Target, an HPr domain-containing protein from Paenibacillus: MERLTIAVHVPLGFHARPVSRWVSLAQTFQSHITVTFRDKTVDGKSALGLMALAVPGGAELEVCASGPDEQEALAALAGLASRSFST

Starting design, a 90-residue minibinder: SIADIGAAIVKRRVRGIKKIGRRAERLLRKYGGHPNPALVRRLRRFVSDSRIVLKPFANANEKEYPIVRMVYLDARSELRSLLREFGEPV

The two are predicted to dock like this:
Amino acid sequence: MERLTIAVHVPLGFHARPVSRWVSLAQTFQSHITVTFRDKTVDGKSALGLMALAVPGGAELEVCASGPDEQEALAALAGLASRSFST
Amino acid sequence: SIADIGAAIVKRRVRGIKKIGRRAERLLRKYGGHPNPALVRRLRRFVSDSRIVLKPFANANEKEYPIVRMVYLDARSELRSLLREFGEPV
Repeated sequence: MERLTIAVHVPLGFHARPVSRWVSLAQTFQSHITVTFRDKTVDGKSALGLMALAVPGGAELEVCASGPDEQEALAALAGLASRSFST
Repeated sequence: SIADIGAAIVKRRVRGIKKIGRRAERLLRKYGGHPNPALVRRLRRFVSDSRIVLKPFANANEKEYPIVRMVYLDARSELRSLLREFGEPV
């Protein structure tokens, strides 16, 4: 199990487009991924769960990955976030 | 136009998410007293999430299609799983 804190550097927050790109990337990994914001933990591959977190811009997410590709998954998701969910 | 067709598809999917949420609400009314507390919490959370997610889609157009589709499919999958857990028709 690997764990990272990821900052949401998008002024409007973790909204439709960032979530869409996150889910598309997360689903390519075998690992189970969770995202925690405040006291809510959701499946990191769930568009519904991530949208419902309603994460504002400038907030931080705790991201956990557990599985055979856990380090690759976290590195990829951190990389996406560092590009402000832009690709 | 292609944009008009895309907007209509998006609206249909948003309506689908609303219908899934209403079905989940009916399931919660029936099984809110169910003896498996983890299952009831899962259902309550799903009902809440289904309501919350509709606000950003109020004016969705074709540009929101990828996320609307993902949310619709995720919601459909979760509803089907919950129906199975409660022994309801899928």

The site is a largely helical face of the target, where nonpolar Ala16, Val19, Val23, Ala47, Leu48, Met51 and Ala52 lie alongside polar Ser20, Ser46 and a strand running from Lys40 to Asp43. The binder meets it with its second and third helices. All structures and binding effects here are computed, not measured. Each trial mutates the binder and is compared with the parent, the best design up to that point.

Q: What happens on changing aspartate 74 to valine, in the third helix?

A: The mutation is predicted to be strongly deleterious. Asp74 rests against target Ser46 and hydrogen bonds to it and to the backbone of target Leu48. A valine side chain cannot make such bonds, which may be why the variant has no reliable modelled pose.

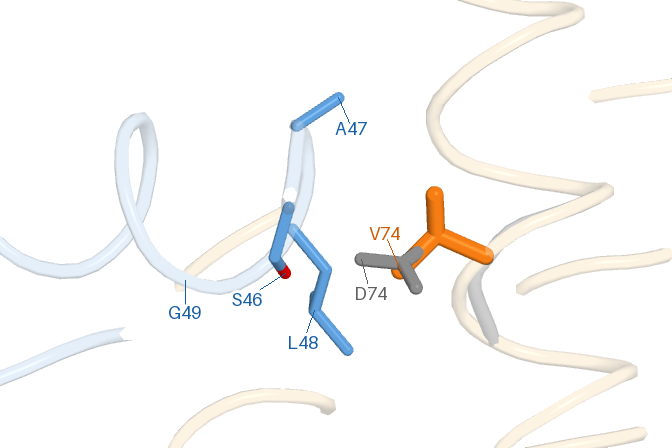
Aspartate 74 (old side chain, gray) to valine (new, orange), overlaid on the parent's pose near target Ser46 and Leu48 (blue). Here and below, any dashes link polar atoms that lie close in one sampled model; the description keeps to bonds found in a majority of the models.

Q: How does aspartate 74 to glutamine fare?

A: It is predicted to be deleterious. Gln74 hydrogen bonds to the target backbone at Lys45, Ala47 and Leu48, but only touches target Ser46, and binder Ile67 loses contact with target Met51. The longer, neutral amide seems an incomplete substitute for the carboxylate.

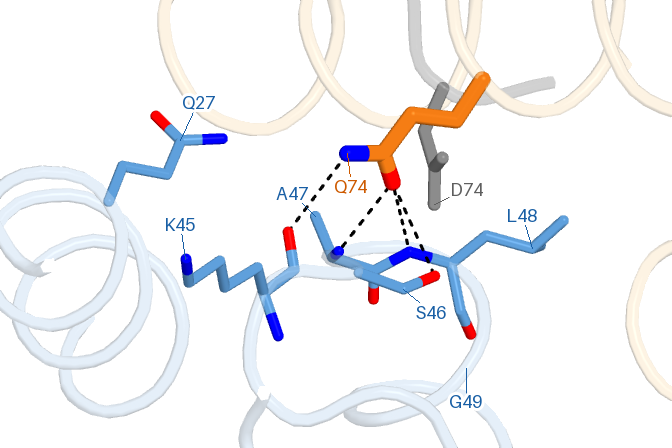
Aspartate 74 to glutamine, with target Lys45, Ser46, Ala47 and Leu48.

Q: In the second helix, what is the effect of valine 53 to leucine?

A: The predicted effect is deleterious. Val53 nestles against target Leu48 and Met51, whereas the leucine variant cannot be placed with confidence. Both side chains are hydrophobic, so size or shape is the likelier problem.

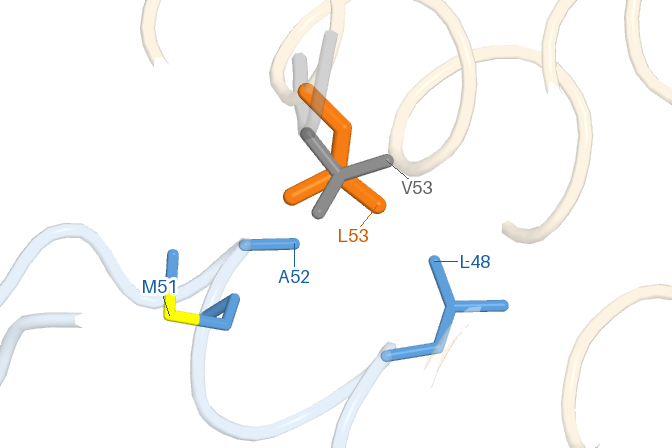
Valine 53 to leucine, with target Leu48, Met51 and Ala52.

Q: What about aspartate 74 to leucine?

A: This is predicted to be strongly deleterious, and the pose becomes uncertain. Leucine branches as aspartate does but lacks the oxygens that bond to target Ser46 and the Leu48 backbone, suggesting that shape alone is insufficient.

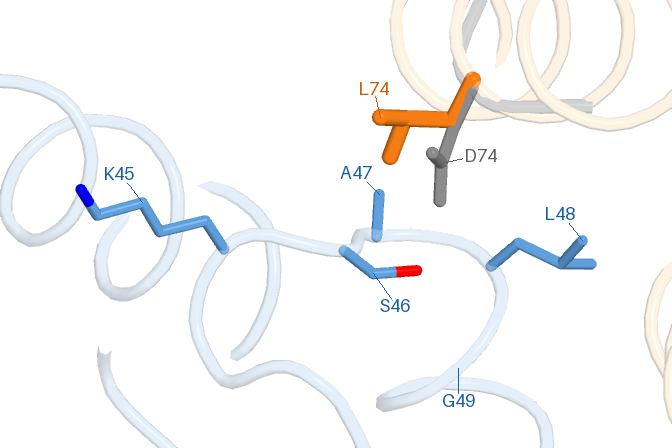
Aspartate 74 to leucine, overlaid on the parent's pose near target Ser46 and Leu48.

Q: What follows from combining phenylalanine 46 to tryptophan with phenylalanine 57 to tryptophan, both in the second helix?

A: Together they are predicted to be highly deleterious. In the parent, Phe46 lies against target Leu48 and Phe57 against target Met51; the variant yields no trustworthy complex. Larger rings may crowd this surface, though neither mutation can be blamed individually.

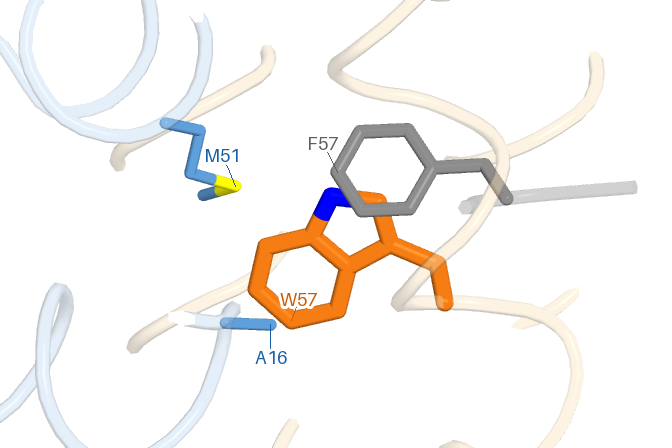
Phenylalanine 57 to tryptophan, with target Ala16 and Met51.

Q: How does the binder respond to arginine 45 to proline, in the second helix, plus alanine 75 to glutamate, in the third?

A: The pair is predicted to be strongly deleterious. Arg45 hydrogen bonds to the backbone of target Thr41 and Ala75 grazes target Leu48, while the variant's contacts are uncertain. Proline could distort the helix, or glutamate could put a charge beside a nonpolar surface; the trial does not separate these possibilities.

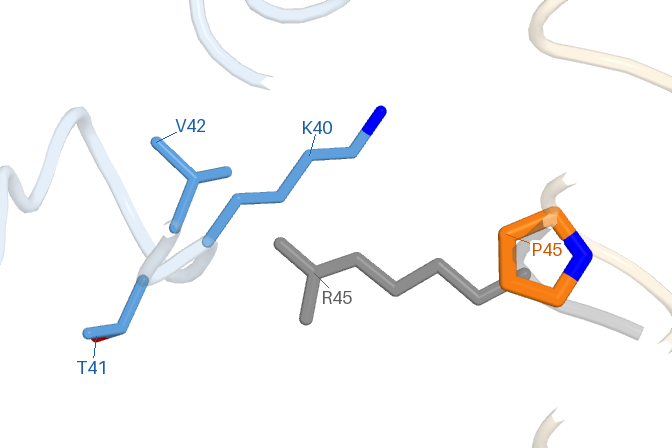
Arginine 45 to proline, overlaid on the parent's pose near target Lys40, Thr41 and Val42.

Q: What does aspartate 49 to valine do in the second helix?

A: It is predicted to be roughly neutral, so the parent stays. Val49 touches target Leu48 and Ala52 as Asp49 does, while binder Ile52 loses its contact with that alanine. A nonpolar side chain brings no evident gain despite its nonpolar neighbors.

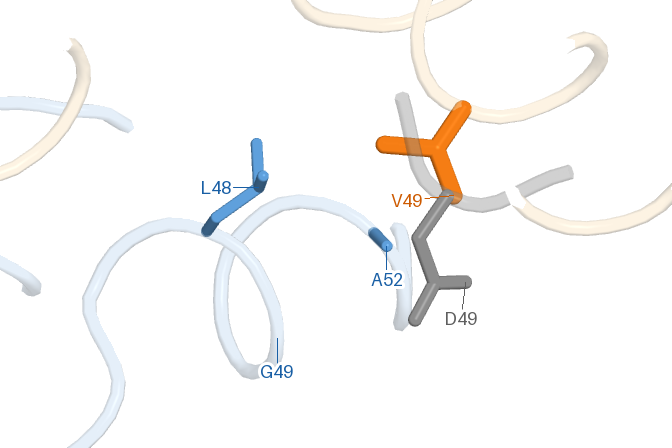
Aspartate 49 to valine, with target Leu48, Gly49 and Ala52.

Q: What comes of aspartate 74 to glycine?

A: The change is predicted to be strongly deleterious, with no dependable pose. Glycine removes the side chain that bonds to target Ser46 and the Leu48 backbone, and its flexibility may also loosen the binder's helix.

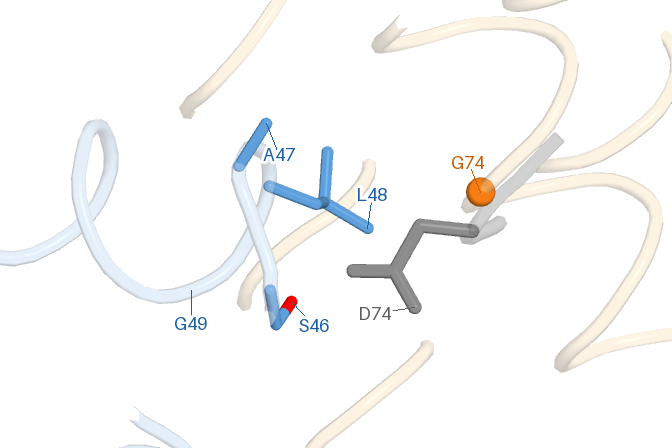
Aspartate 74 to glycine, with target Ser46, Ala47 and Leu48.

Q: And aspartate 49 to asparagine?

A: This mutation is predicted to be strongly beneficial, and the variant becomes the parent. Asn49 touches the same target residues, Leu48 and Ala52, so its contacts do not explain the gain. Shedding a charge beside nonpolar groups may help, but valine does that without benefit, so the amide's shape or polarity probably matters too.

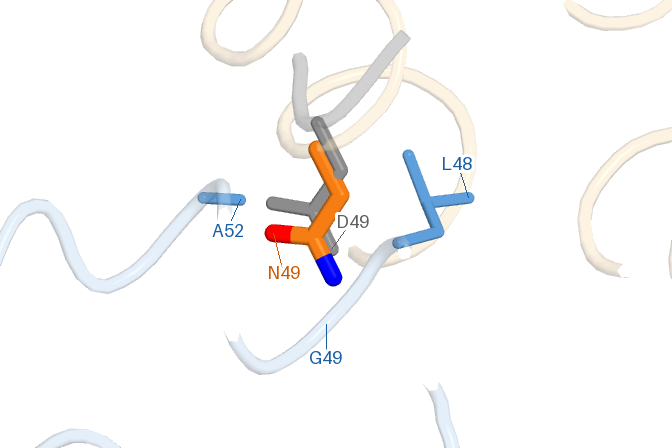
Aspartate 49 to asparagine, with target Leu48, Gly49 and Ala52.

Q: With binder Asn49 in place, how does aspartate 74 to methionine compare?

A: Methionine is predicted to be deleterious. In this parent, Asp74 hydrogen bonds to target Ser46 and the backbone of Ala47 and Leu48. Met74 instead lies against target Ala16, Ser20, Ala47 and Met51, and the binder shifts. Its Asn49 and Met70 gain contacts, but its Pro56 and Phe57 leave target Met51, and its Ile67 leaves target Ala16. The new packing apparently does not repay these losses.

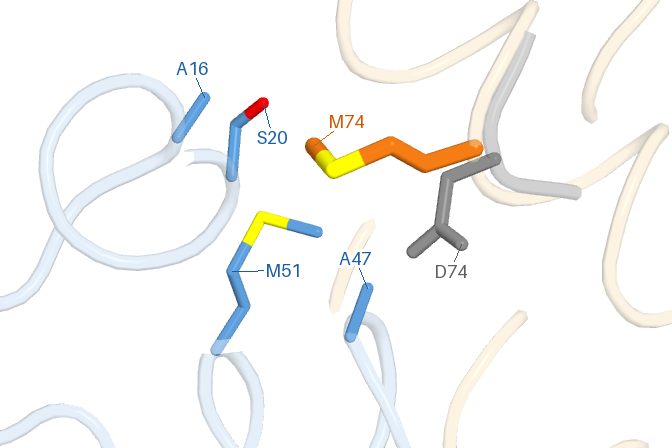
Aspartate 74 to methionine, with the parent overlaid on the new pose near target Ala16, Ser20, Ala47 and Met51.

Q: What is the result of methionine 70 to threonine, in the third helix?

A: It is predicted to be highly deleterious. Met70 reaches target Ser20, whereas Thr70 touches target Ala47. The short, branched side chain probably cannot cover the same surface, and threonine is also less suited to a helix.

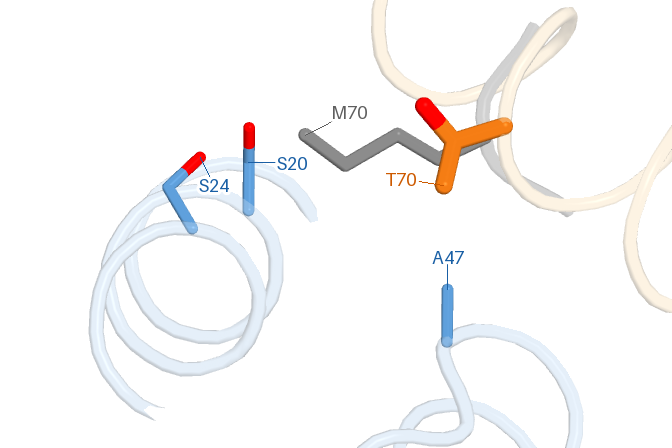
Methionine 70 to threonine, with target Ser20, Ser24 and Ala47.

Q: What if methionine 70 to glycine accompanies aspartate 74 to lysine?

A: The combination is predicted to be strongly deleterious and gives no convincing pose. It replaces both the side chain resting on target Ser20 and the carboxylate bonded around target Ser46. Either loss could matter, and their shares are unknown.

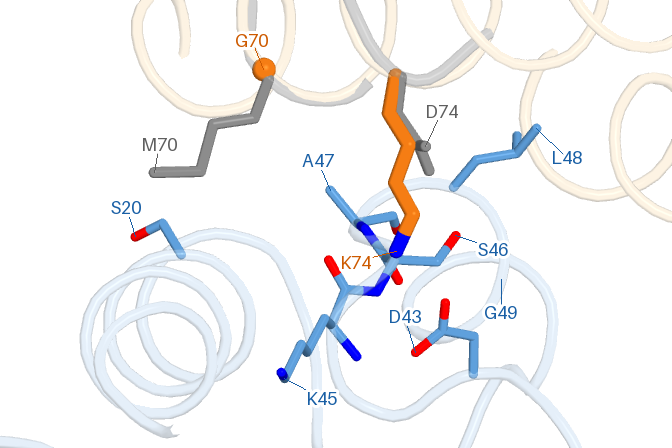
Methionine 70 to glycine and aspartate 74 to lysine, overlaid on the parent's pose near target Ser20, Ser46 and Leu48.

Q: What is the effect of valine 53 to tyrosine?

A: Tyrosine is predicted to be strongly deleterious. Val53 fits against target Leu48 and Met51, but the variant has no reliable placement. Together with the leucine result, this suggests a tight space that penalizes bulk.

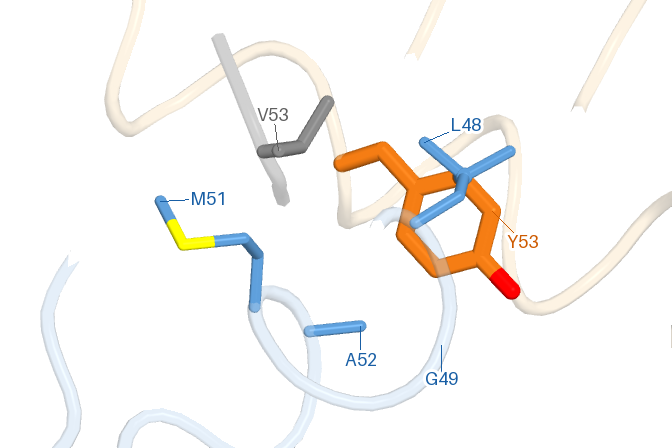
Valine 53 to tyrosine, with target Leu48, Met51 and Ala52.

Q: How does arginine 45 to threonine fare?

A: The change is predicted to be about neutral and is not kept. In this parent Arg45 only brushes target Lys40, and Thr45 makes no persistent contact. The binder seems to need neither arginine's length nor its charge beside the target strand.

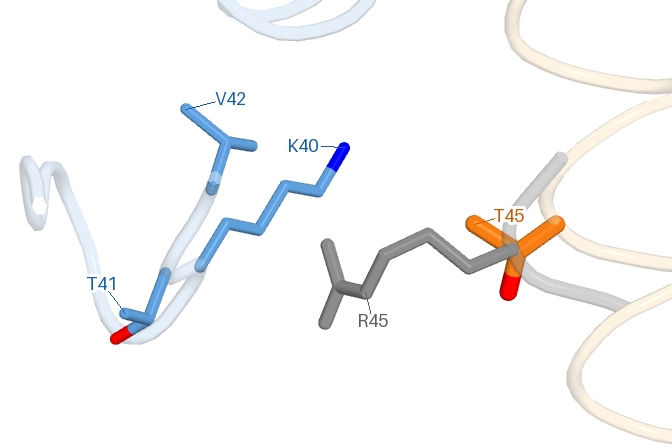
Arginine 45 to threonine, with target Lys40, Thr41 and Val42.

Q: What do arginine 45 to glutamine and proline 56 to arginine do together in the second helix?

A: As a pair they are predicted to be beneficial, and both enter the parent. Where Arg45 grazes target Lys40, Gln45 hydrogen bonds to the backbone of target Thr41. Arg56 keeps proline's contact with target Met51 and adds a hydrogen bond to its backbone, while binder Val53 gains target Ala52. Removing proline may also steady the helix, but neither mutation is tested alone.

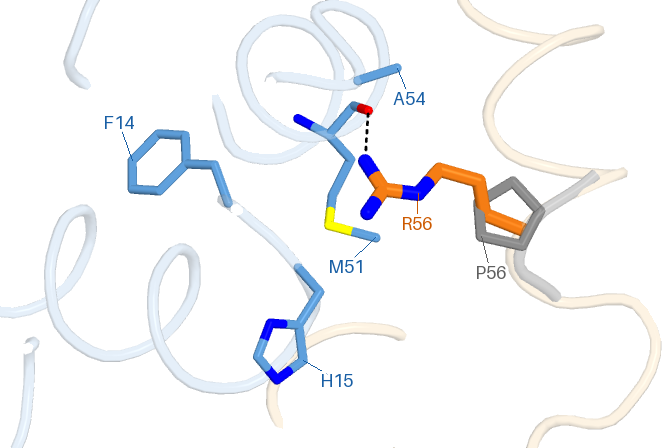
Proline 56 to arginine, with target Phe14, His15, Met51 and Ala54.

Q: In the third helix, what comes of glutamate 78 to arginine?

A: The predicted effect is beneficial, and the mutation is carried forward. Glu78 has no lasting contact, whereas Arg78 forms a salt bridge with target Asp43 and a hydrogen bond to target Ser46. A long, positive side chain appears to complement this acidic spot.

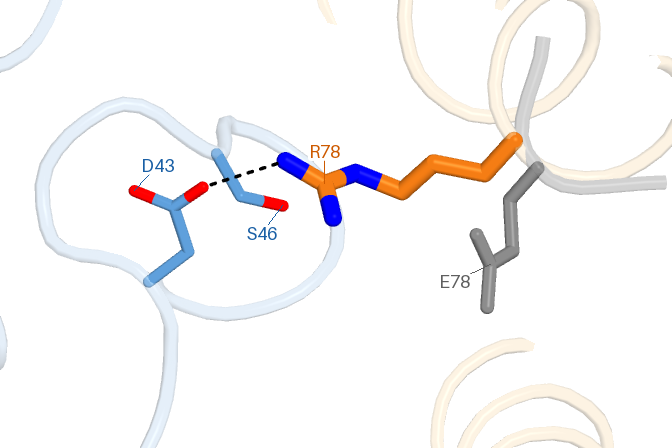
Glutamate 78 to arginine, with target Asp43 and Ser46.

Q: How does asparagine 49 to glutamine compare?

A: It is predicted to be essentially neutral, so Asn49 stays. Both amides touch target Leu48 and Ala52. Gln49 adds target Gly49 but lacks the hydrogen bond to target Lys40 that Asn49 makes in this parent, perhaps an even trade.

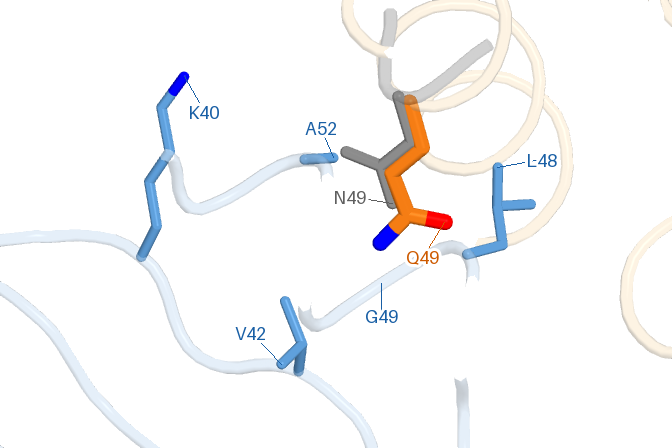
Asparagine 49 to glutamine, with target Lys40, Leu48, Gly49 and Ala52.

Q: What about arginine 56 to methionine?

A: The predicted effect is roughly neutral, and Arg56 remains. Met56 gives up the backbone hydrogen bond to target Met51 but still lies against that residue and also reaches target Ala54. Neither the bond nor the charge seems essential.

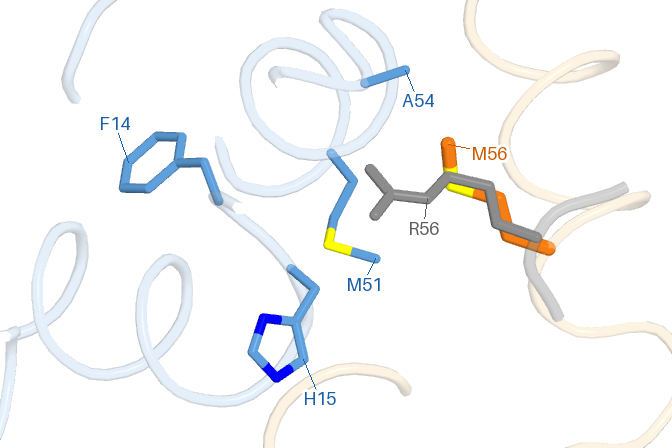
Arginine 56 to methionine, with target Met51 and Ala54.

Q: What follows from glycine 6 to isoleucine with glycine 21 to leucine, in the first helix?

A: The pair is predicted to be about neutral and is not retained. Neither position steadily contacts the target before or after, which plausibly explains the lack of change.

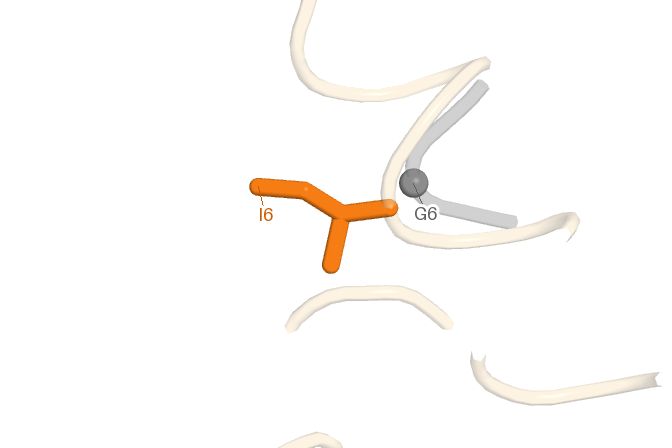
Glycine 6 to isoleucine, with no target residue near enough to draw.

The best design carries arginine 45 to glutamine, aspartate 49 to asparagine, proline 56 to arginine and glutamate 78 to arginine. It is predicted to be far better than the start, and its interface is modelled with confidence.

Final sequence: SIADIGAAIVKRRVRGIKKIGRRAERLLRKYGGHPNPALVRRLRQFVSNSRIVLKRFANANEKEYPIVRMVYLDARSRLRSLLREFGEPV

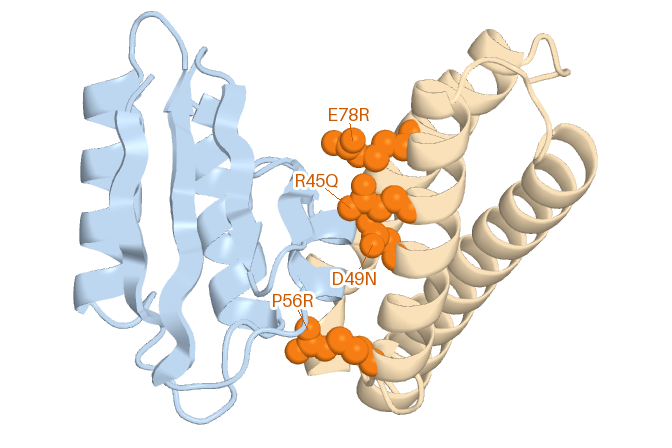
The final complex, with the target pale blue, the binder pale orange and the side chains that differ from the start as orange spheres.

The predictions favor a binder that fits closely over target Leu48, Met51 and Ala52, using its own Phe46, Ile52, a compact Val53, Phe57 and Val71. Binder Ile67 and a long Met70 extend that cover to the target helix bearing Ser20. At binder position 74, aspartate is preferred to every replacement tried, bonding to target Ser46 and the adjoining backbone.

Around this core, they favor a neutral amide at binder position 49 and arginine at 78, facing target Asp43. Binder position 56 accepts arginine or methionine against target Met51, and 45 appears fairly tolerant, with glutamine reaching the backbone of target Thr41. In the binder, the predictions argue against replacing Asp74, enlarging Val53, shortening Met70 to threonine or keeping aspartate at 49, and against pairing tryptophans at 46 and 57 or proline at 45 with glutamate at 75.